# A helical minibinder on an actinomycete carrier domain

The surface covered by this binder combined a hydrophobic patch with an acidic rim, spread over helices and loops. It belonged to a carrier domain-containing protein from Actinomycetes, which the 79-residue minibinder met with its second and third helices. All structures described here, like all gains, losses and neutral results, were computed rather than measured.

Target sequence: MTAQSTSTTDEVTAVVREFITRLSGRPGIEDDRPLISGGVLDSIAAVQMVDFVERTFHVEVTDEDLELVNFDSVRGLAALVARRVAAA

Starting binder: SDEEAEEVLEEAEEIVEEAEEGIDDELYFALLRIFDFLFDYLAGGGGSASRVRRRLRRRLHRFLRRILRVWRRWQAAQQ

Predicted structure:
């Protein structure tokens, strides 16, 4: 189902939000909430985020994508996914 | 410092080689602690990066790929 790769930002964000909710154990995380810099998650979570987005959206995260902003919020991670899906 | 990050990367690459040879929780968690340090240093910087820092970030990316391979094998073994 998600492998059909819905193109809308809203659909990507919803999938990412659900993942971050499960990873953090915290319901109701705002999309702009700082995750790593705000202490909700540690930097190790970036490994799990990379694994998740690559498997779920069939994209590859690159060395240029390894910037904190891309992993520090639901919105940031969803934007990374959207960019990689568009480039695929 | 960039020299410190490079020394840590060298250690990381030795440890991940051992982890790739066998599934070992201690080695995996050591890799994660090392990744935490390197990511904070190399990915947290803004602005222009030096050639050295860009090269270290590419090595960090390769290290991450190796961690993912170890982790994915570990998950498969748990099934």
């Amino acid at each position: 189902m998600t492998a059909q790769s819905t193109s809308t930002t809203d659909e990507v964000t919803a999938v990412v939000r659900e993942f971050i909710t499960r990873l953090s154990g915290r319901p109701g995380i705002e999309d702009d909430r700082p995750l790593i810099s705000g202490g909700v998650l540690d930097s190790i979570a970036a490994v799990q985020m990379v694994d998740f987005v690559e498997r779920t959206f069939h994209v590859e995260v690159t060395d240029e994508d390894l910037e904190l902003v891309n992993f520090d919020s639901v919105r940031g991670l969803a934007a990374l996914v959207a960019r990689r899906v568009a480039a695929a | 410092s960039d020299e410190e990050a490079e020394e840590v990367l060298e250690e990381a690459e030795e440890i991940v080689e051992e982890a790739e040879e066998g599934i070992d929780d201690e080695l995996y968690f050591a890799l994660l602690r090392i990744f935490d340090f390197l990511f904070d240093y190399l990915a947290g910087g803004g602005g222009s990066a030096s050639r050295v820092r860009r090269r270290l970030r590419r090595r960090l990316h390769r290290f991450l790929r190796r961690i993912l391979r170890v982790w994915r094998r570990w998950q498969a073994a748990q099934q």

Binder helix 2 covered target S43, I44, A46, V47, L68 and F71. Helix 3 lay across target V47, V50 and L66 and presented arginines to target D51, E54, D63 and E67. Below, residues belong to the binder unless marked as the target's. Each trial modified the running best, initially the starting binder, and was compared with it.

## Polar contacts around target S43 and D63

In trial 1, D36N+R57T+R58L+Q75I was predicted to be harmful. N36 kept the hydrogen bond to target S43, L58 still met target D63, and position 75 lost only marginal contacts. The short T57 gave up a salt bridge to target E67 and close packing with target L66, a plausible source of the loss.

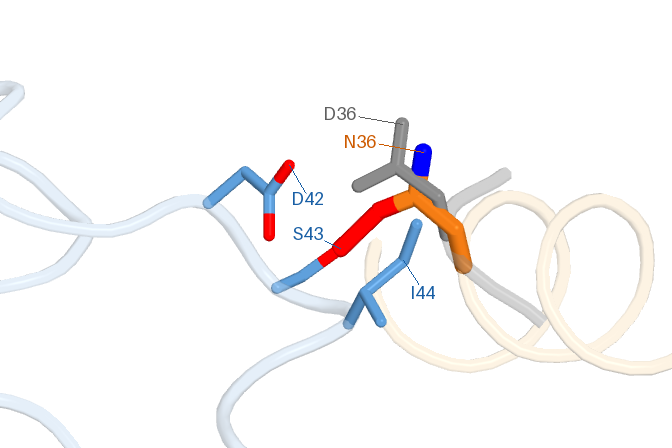
D36N beside target D42, S43 and I44, with the old side chain gray, the new one orange and target residues blue. Dashes in these pictures mark polar contacts in a single prediction; only those that persist from model to model count as bonds in the text.

Trial 2, F39M+D40L+R57P+H61Y, was predicted to be very harmful. The binder could not be placed reliably. H61 had hydrogen-bonded to the backbone of target V61, F39 had covered hydrophobic residues, and D40 had bonded to target S43. Besides endangering these contacts, the mutations put a potentially distorting proline into helix 3.

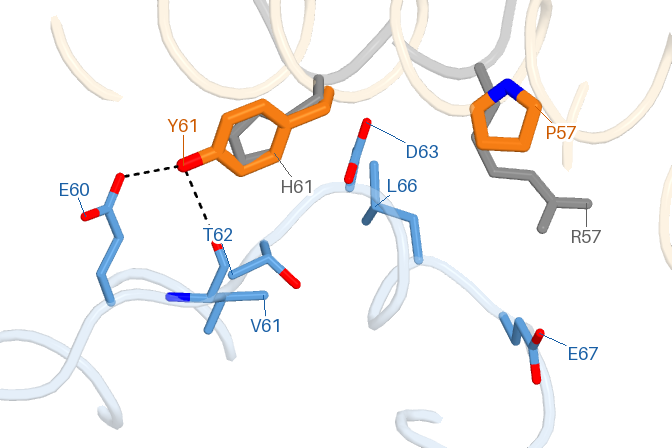
H61Y and R57P with target E60, V61, T62, D63, L66 and E67.

For D36Q+D40P+A43E+R58S, trial 3, the predicted effect was severely harmful. Positions 36 and 40 lost their hydrogen bonds to target S43, and position 43 its backbone bond to target L68. A new bond from S58 to target D63 apparently could not compensate, and proline may have strained helix 2.

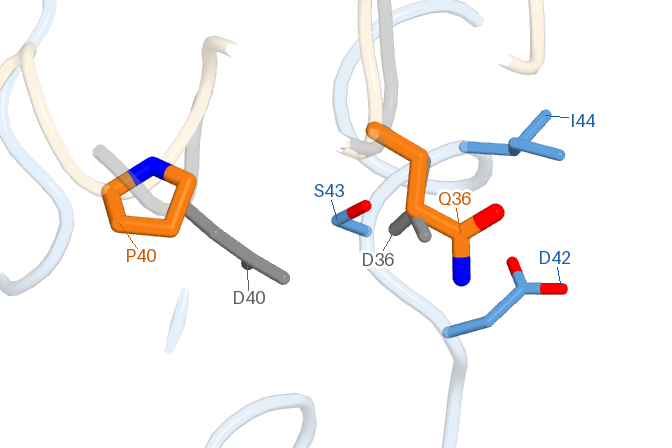
D36Q and D40P near target D42, S43 and I44.

## The hydrophobic patch and its borders

The pair L64V+R65H in trial 4 was predicted to be strongly harmful. The shorter V64 retained target V47 and V50 but no longer reached target L66. H65 lacked the salt bridge to target E54, which R72 also lost. Either thinner packing or poorer charge pairing could have been responsible.

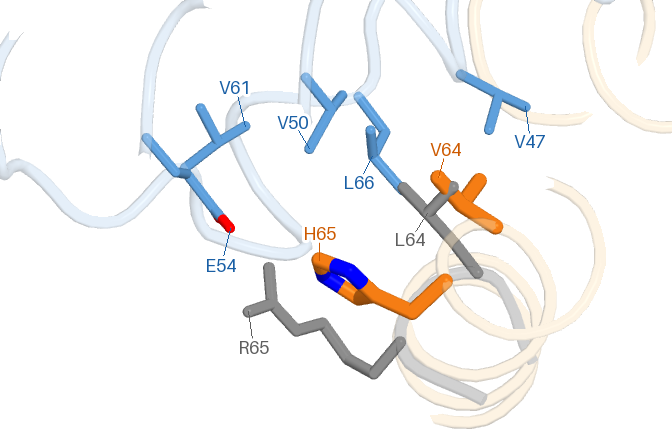
L64V and R65H with target V47, V50, E54, V61 and L66.

Trial 5 introduced L32V+R65N, predicted to be harmful. V32 still rested on target I44, whereas N65 left target E54 without its former partner. Hydrogen bonds from D40 to target S43 and from A43 to target L68 also vanished, suggesting a wider adjustment.

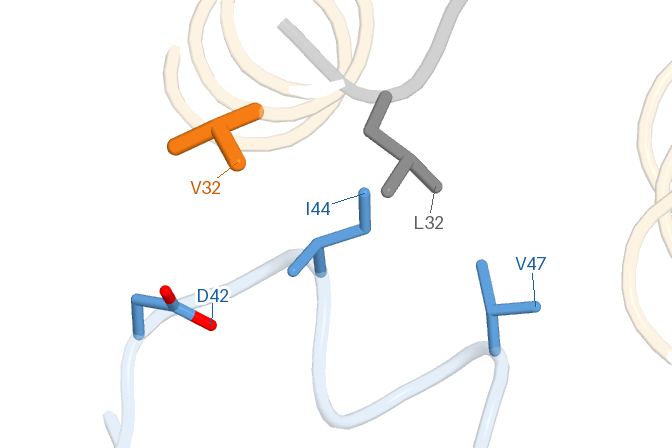
L32V beside target D42, I44 and V47.

L32W+F39M+R57L+W71D, trial 6, was predicted to be very harmful and yielded no dependable complex. Methionine may have been a poor substitute for the F39 ring among target A46, L68 and F71, while D71 risked repulsion from target D51.

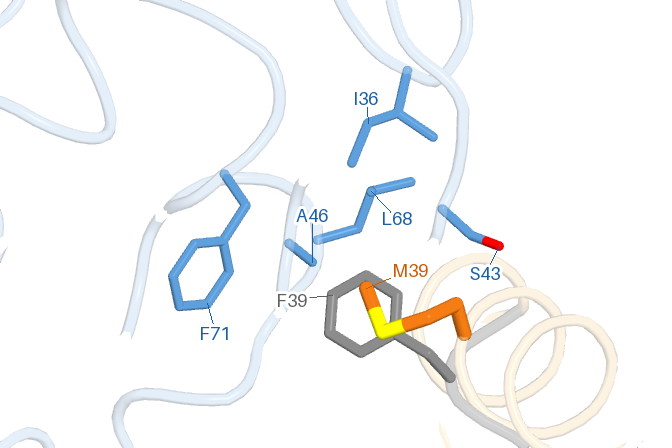
F39M among target I36, S43, A46, L68 and F71.

In trial 7, the prediction for L32F+R57F was strongly harmful, with the binding arrangement left uncertain. Phenylalanine could not reproduce the R57 salt bridge to target E67, and a ring at position 32 may have crowded target I44.

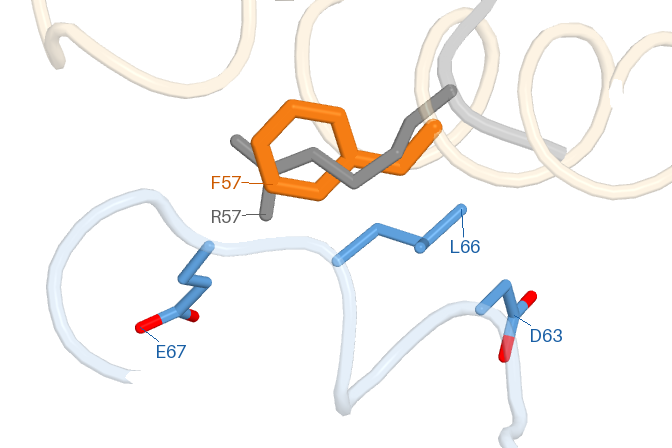
R57F near target D63, L66 and E67.

Trial 8 combined L64F+R65H+L68A+R72I and was predicted to be severely harmful. No trustworthy placement emerged. The mutations removed the arginines paired with target D51 and E54 and resized the neighbouring leucines, probably spoiling both charge and shape complementarity.

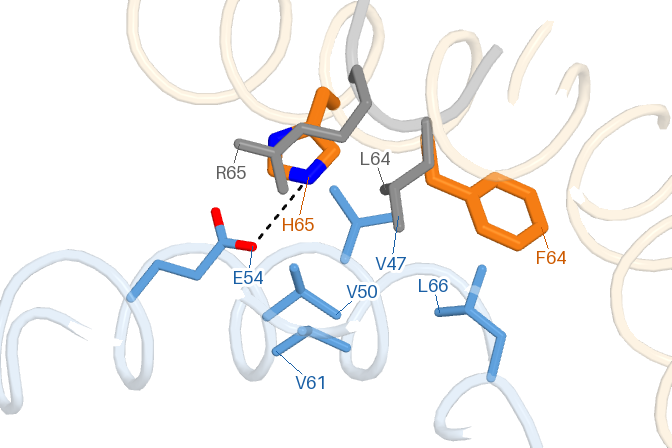
R65H and L64F with target V47, V50, E54, V61 and L66.

With F35Y+R65E, trial 9 was predicted to be very harmful, and its new contacts could not be assigned. E65 put a negative charge where arginine had paired with target E54, inviting repulsion. Y35 added a hydroxyl to a ring that had lain against nonpolar target V47.

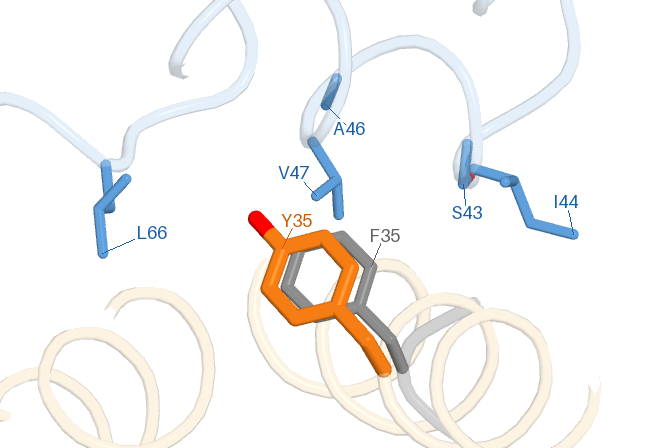
F35Y beside target S43, I44, A46, V47 and L66.

F35M+D40H was predicted to be harmful in trial 10. M35 met target S43 instead of target V47, and H40 lost the hydrogen bond to that serine. I67 gained contact with target V47, seemingly too little to offset these changes.

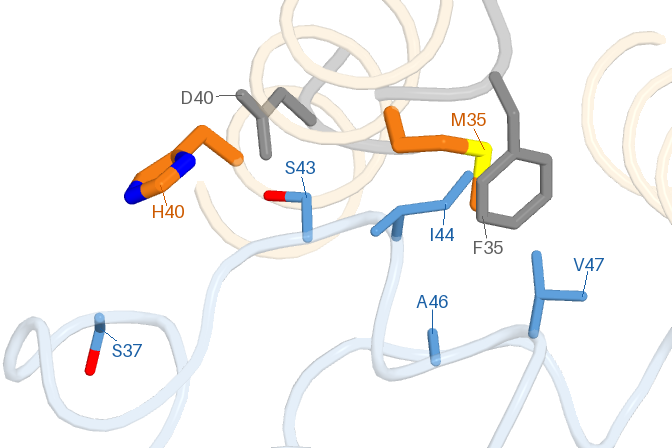
F35M and D40H with target S37, S43, I44, A46 and V47.

Trial 11, L32M+F35W+F39S+R57H, gave a strongly harmful prediction and no reliable geometry. Small, polar serine was unlikely to replace F39 against target A46, L68 and F71, although its effect could not be separated from the others.

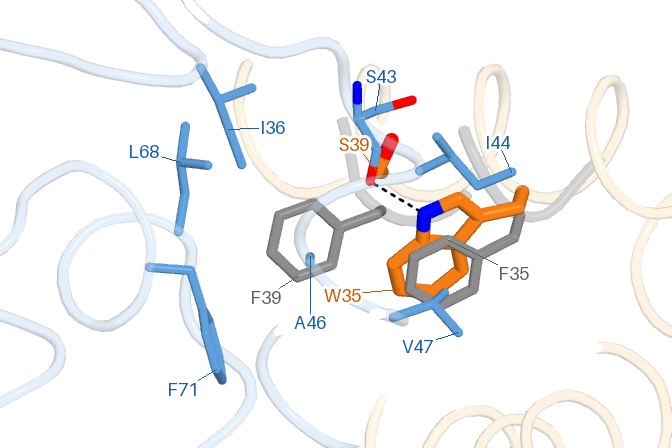
F35W and F39S among target I36, S43, I44, A46, V47, L68 and F71.

## Along the acidic rim

In trial 12, A43S+R57K+R58L+L68Y was predicted to be very harmful, leaving the binder's position unresolved. K57 preserved the positive charge, but added bulk may have fitted poorly where A43 had approached the target backbone or L68 had met target D51.

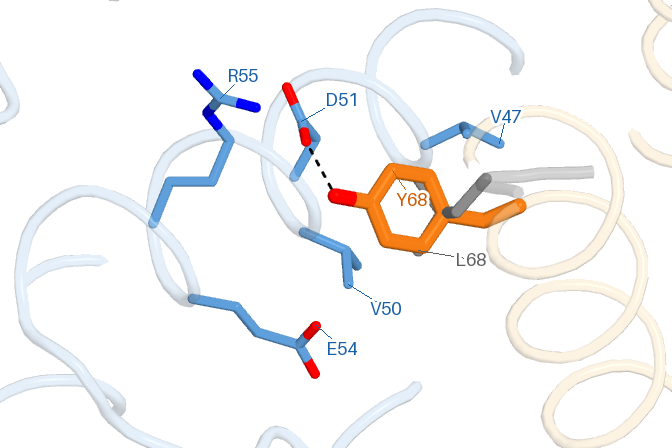
L68Y near target V47, V50, D51, E54 and R55.

Trial 13, W71H, was predicted to be helpful. Tryptophan had only grazed target D51, whereas histidine settled against it, as did R72, although L64 lost contact with target V47. The smaller ring perhaps allowed a closer local fit. W71H entered the running best.

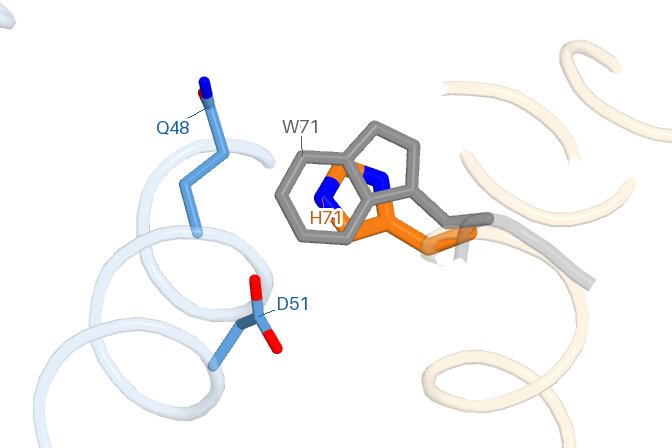
W71H beside target Q48 and D51.

For R58M+R72K in trial 14, the predicted effect was harmful. M58 stayed against target D63, but K72 lost the salt bridges to target D51 and E54, and H71 no longer rested on target D51. Since lysine is also positive, arginine's reach and broad guanidinium group probably mattered.

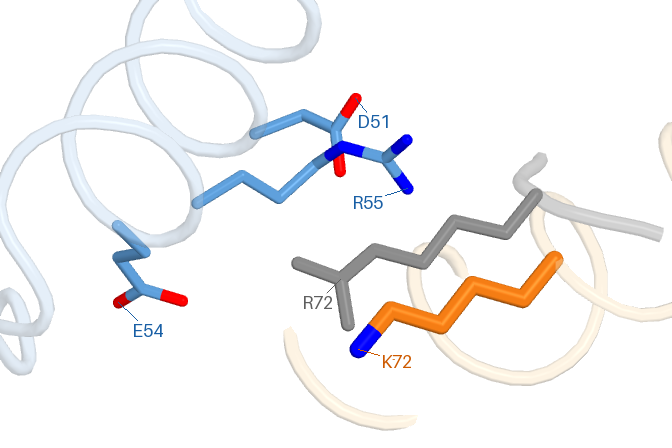
R72K with target D51, E54 and R55.

## Helix 2 and the adjoining face of helix 3

A30D+L32R, trial 15, was predicted to be severely harmful. Position 30 had no lasting target contact before or after. R32 abandoned target I44 for target D42 without forming a salt bridge, which suggested a poor exchange for hydrophobic packing.

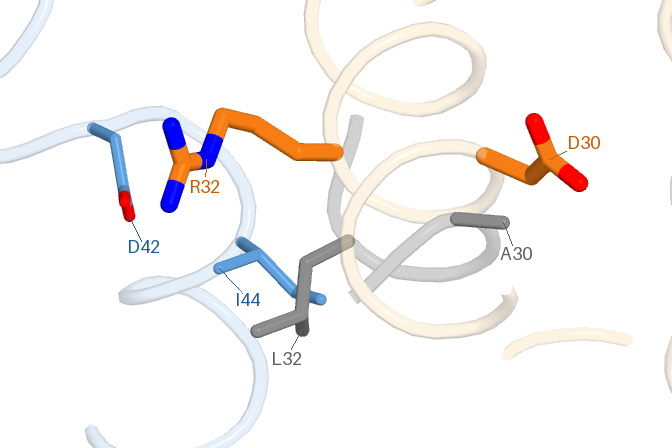
L32R and A30D near target D42 and I44, with the old binder superimposed on the new pose.

Trial 16 brought D36A+A49D+H71F+A77Q, predicted to be helpful. A36 traded the hydrogen bond to target S43 for packing against target S43 and I44, and L32 gained target V47. However, F71 only brushed target D51, A43 lost its backbone bond to target L68, and D49 and Q77 made no sustained target contact. These mixed changes did not clearly explain the gain. All four mutations were carried forward.

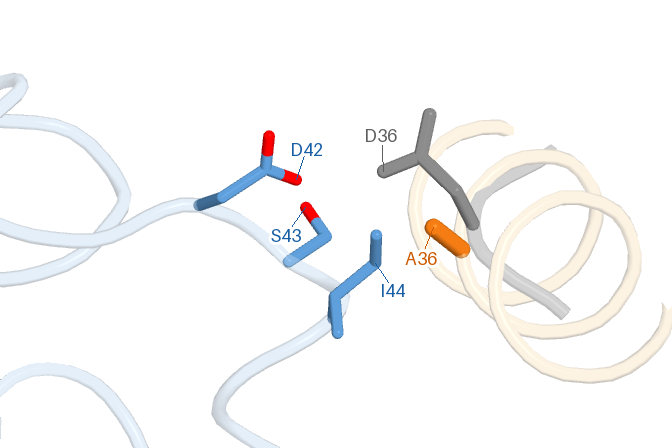
D36A beside target D42, S43 and I44.

In trial 17, F37Y was predicted to be harmless, with no clear benefit. Neither ring engaged the target, which probably explained the tolerance despite small contact shifts elsewhere. The running best kept F37.

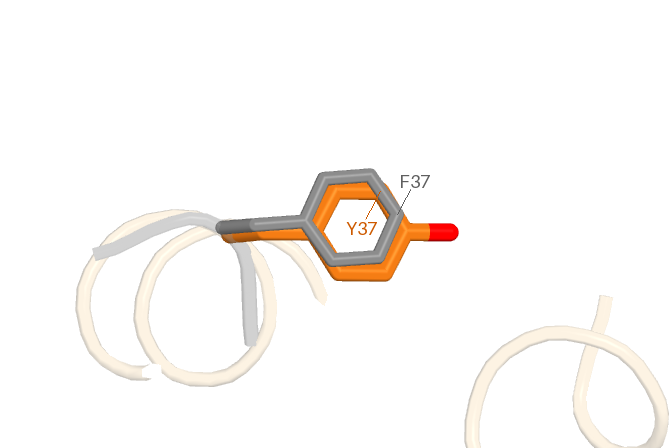
F37Y, with no target residue near enough to be drawn.

R58K, trial 18, was likewise predicted to be harmless. Lysine kept the contact with target D63 and added a salt bridge, yet brought no net gain, perhaps because water competes well for such charges. It was not retained.

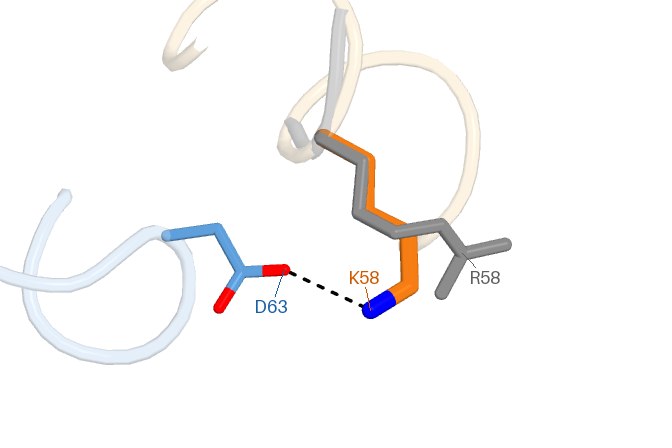
R58K beside target D63.

For trial 19, Y41V+I67F, the prediction was helpful. I67 had only skimmed target V47, whereas the larger F67 lay against it. F35 gained target A46 and A43 recovered its backbone bond to target L68, although L32 withdrew from target V47. Position 41 remained outside the interface, so better hydrophobic coverage by F67 was a plausible explanation, but neither mutation was tested alone. Both were kept.

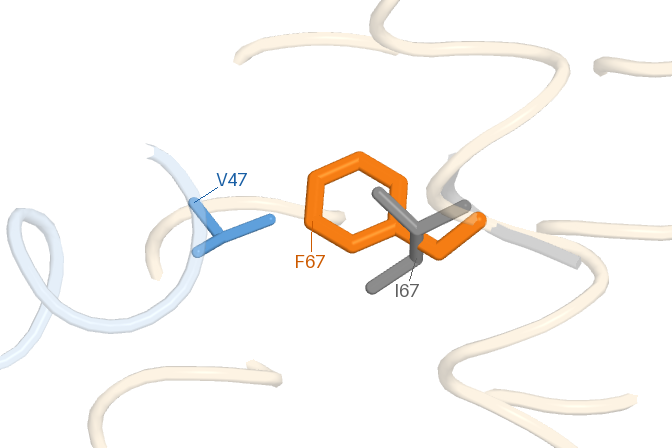
I67F beside target V47.

## The interface as a whole

The overall best design carried D36A+Y41V+A49D+I67F+W71F+A77Q. It was predicted to be far better than the start, and its interface was modelled with confidence.

Final binder: SDEEAEEVLEEAEEIVEEAEEGIDDELYFALLRIFAFLFDVLAGGGGSDSRVRRRLRRRLHRFLRRFLRVFRRWQAQQQ

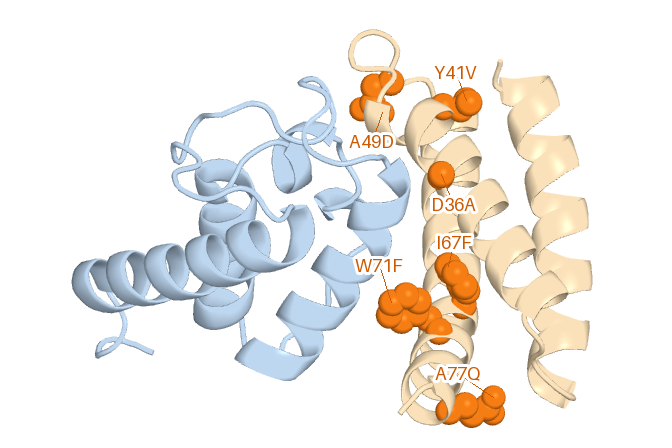
The final complex, with the target pale blue, the binder pale orange and side chains that differ from the start as orange spheres.

The predictions favored a well-fitted hydrophobic centre: L32 on target I44, F35 and F67 on target V47, F39 among target A46, L68 and F71, and leucines 60, 64 and 68 across target L66 and V50. Alanine served at position 36. Position 71 appeared to suit a ring smaller than tryptophan, and F71 ended against target V47, Q48 and D51.

Around this centre, they favored hydrogen bonds from D40 to target S43, from H61 to the backbone of target V61, and between the backbones of A43 and target L68. Arginines 65 and 72 matched target E54 and D51, and R57 lay on target L66, while position 58 accepted arginine or lysine. Most of these preferences were inferred from combined mutations. With that caution, the predictions argued against helix prolines, bulky or charged replacements for L32, loss of the F39 ring, and removal or charge reversal of the arginines facing target D51 and E54.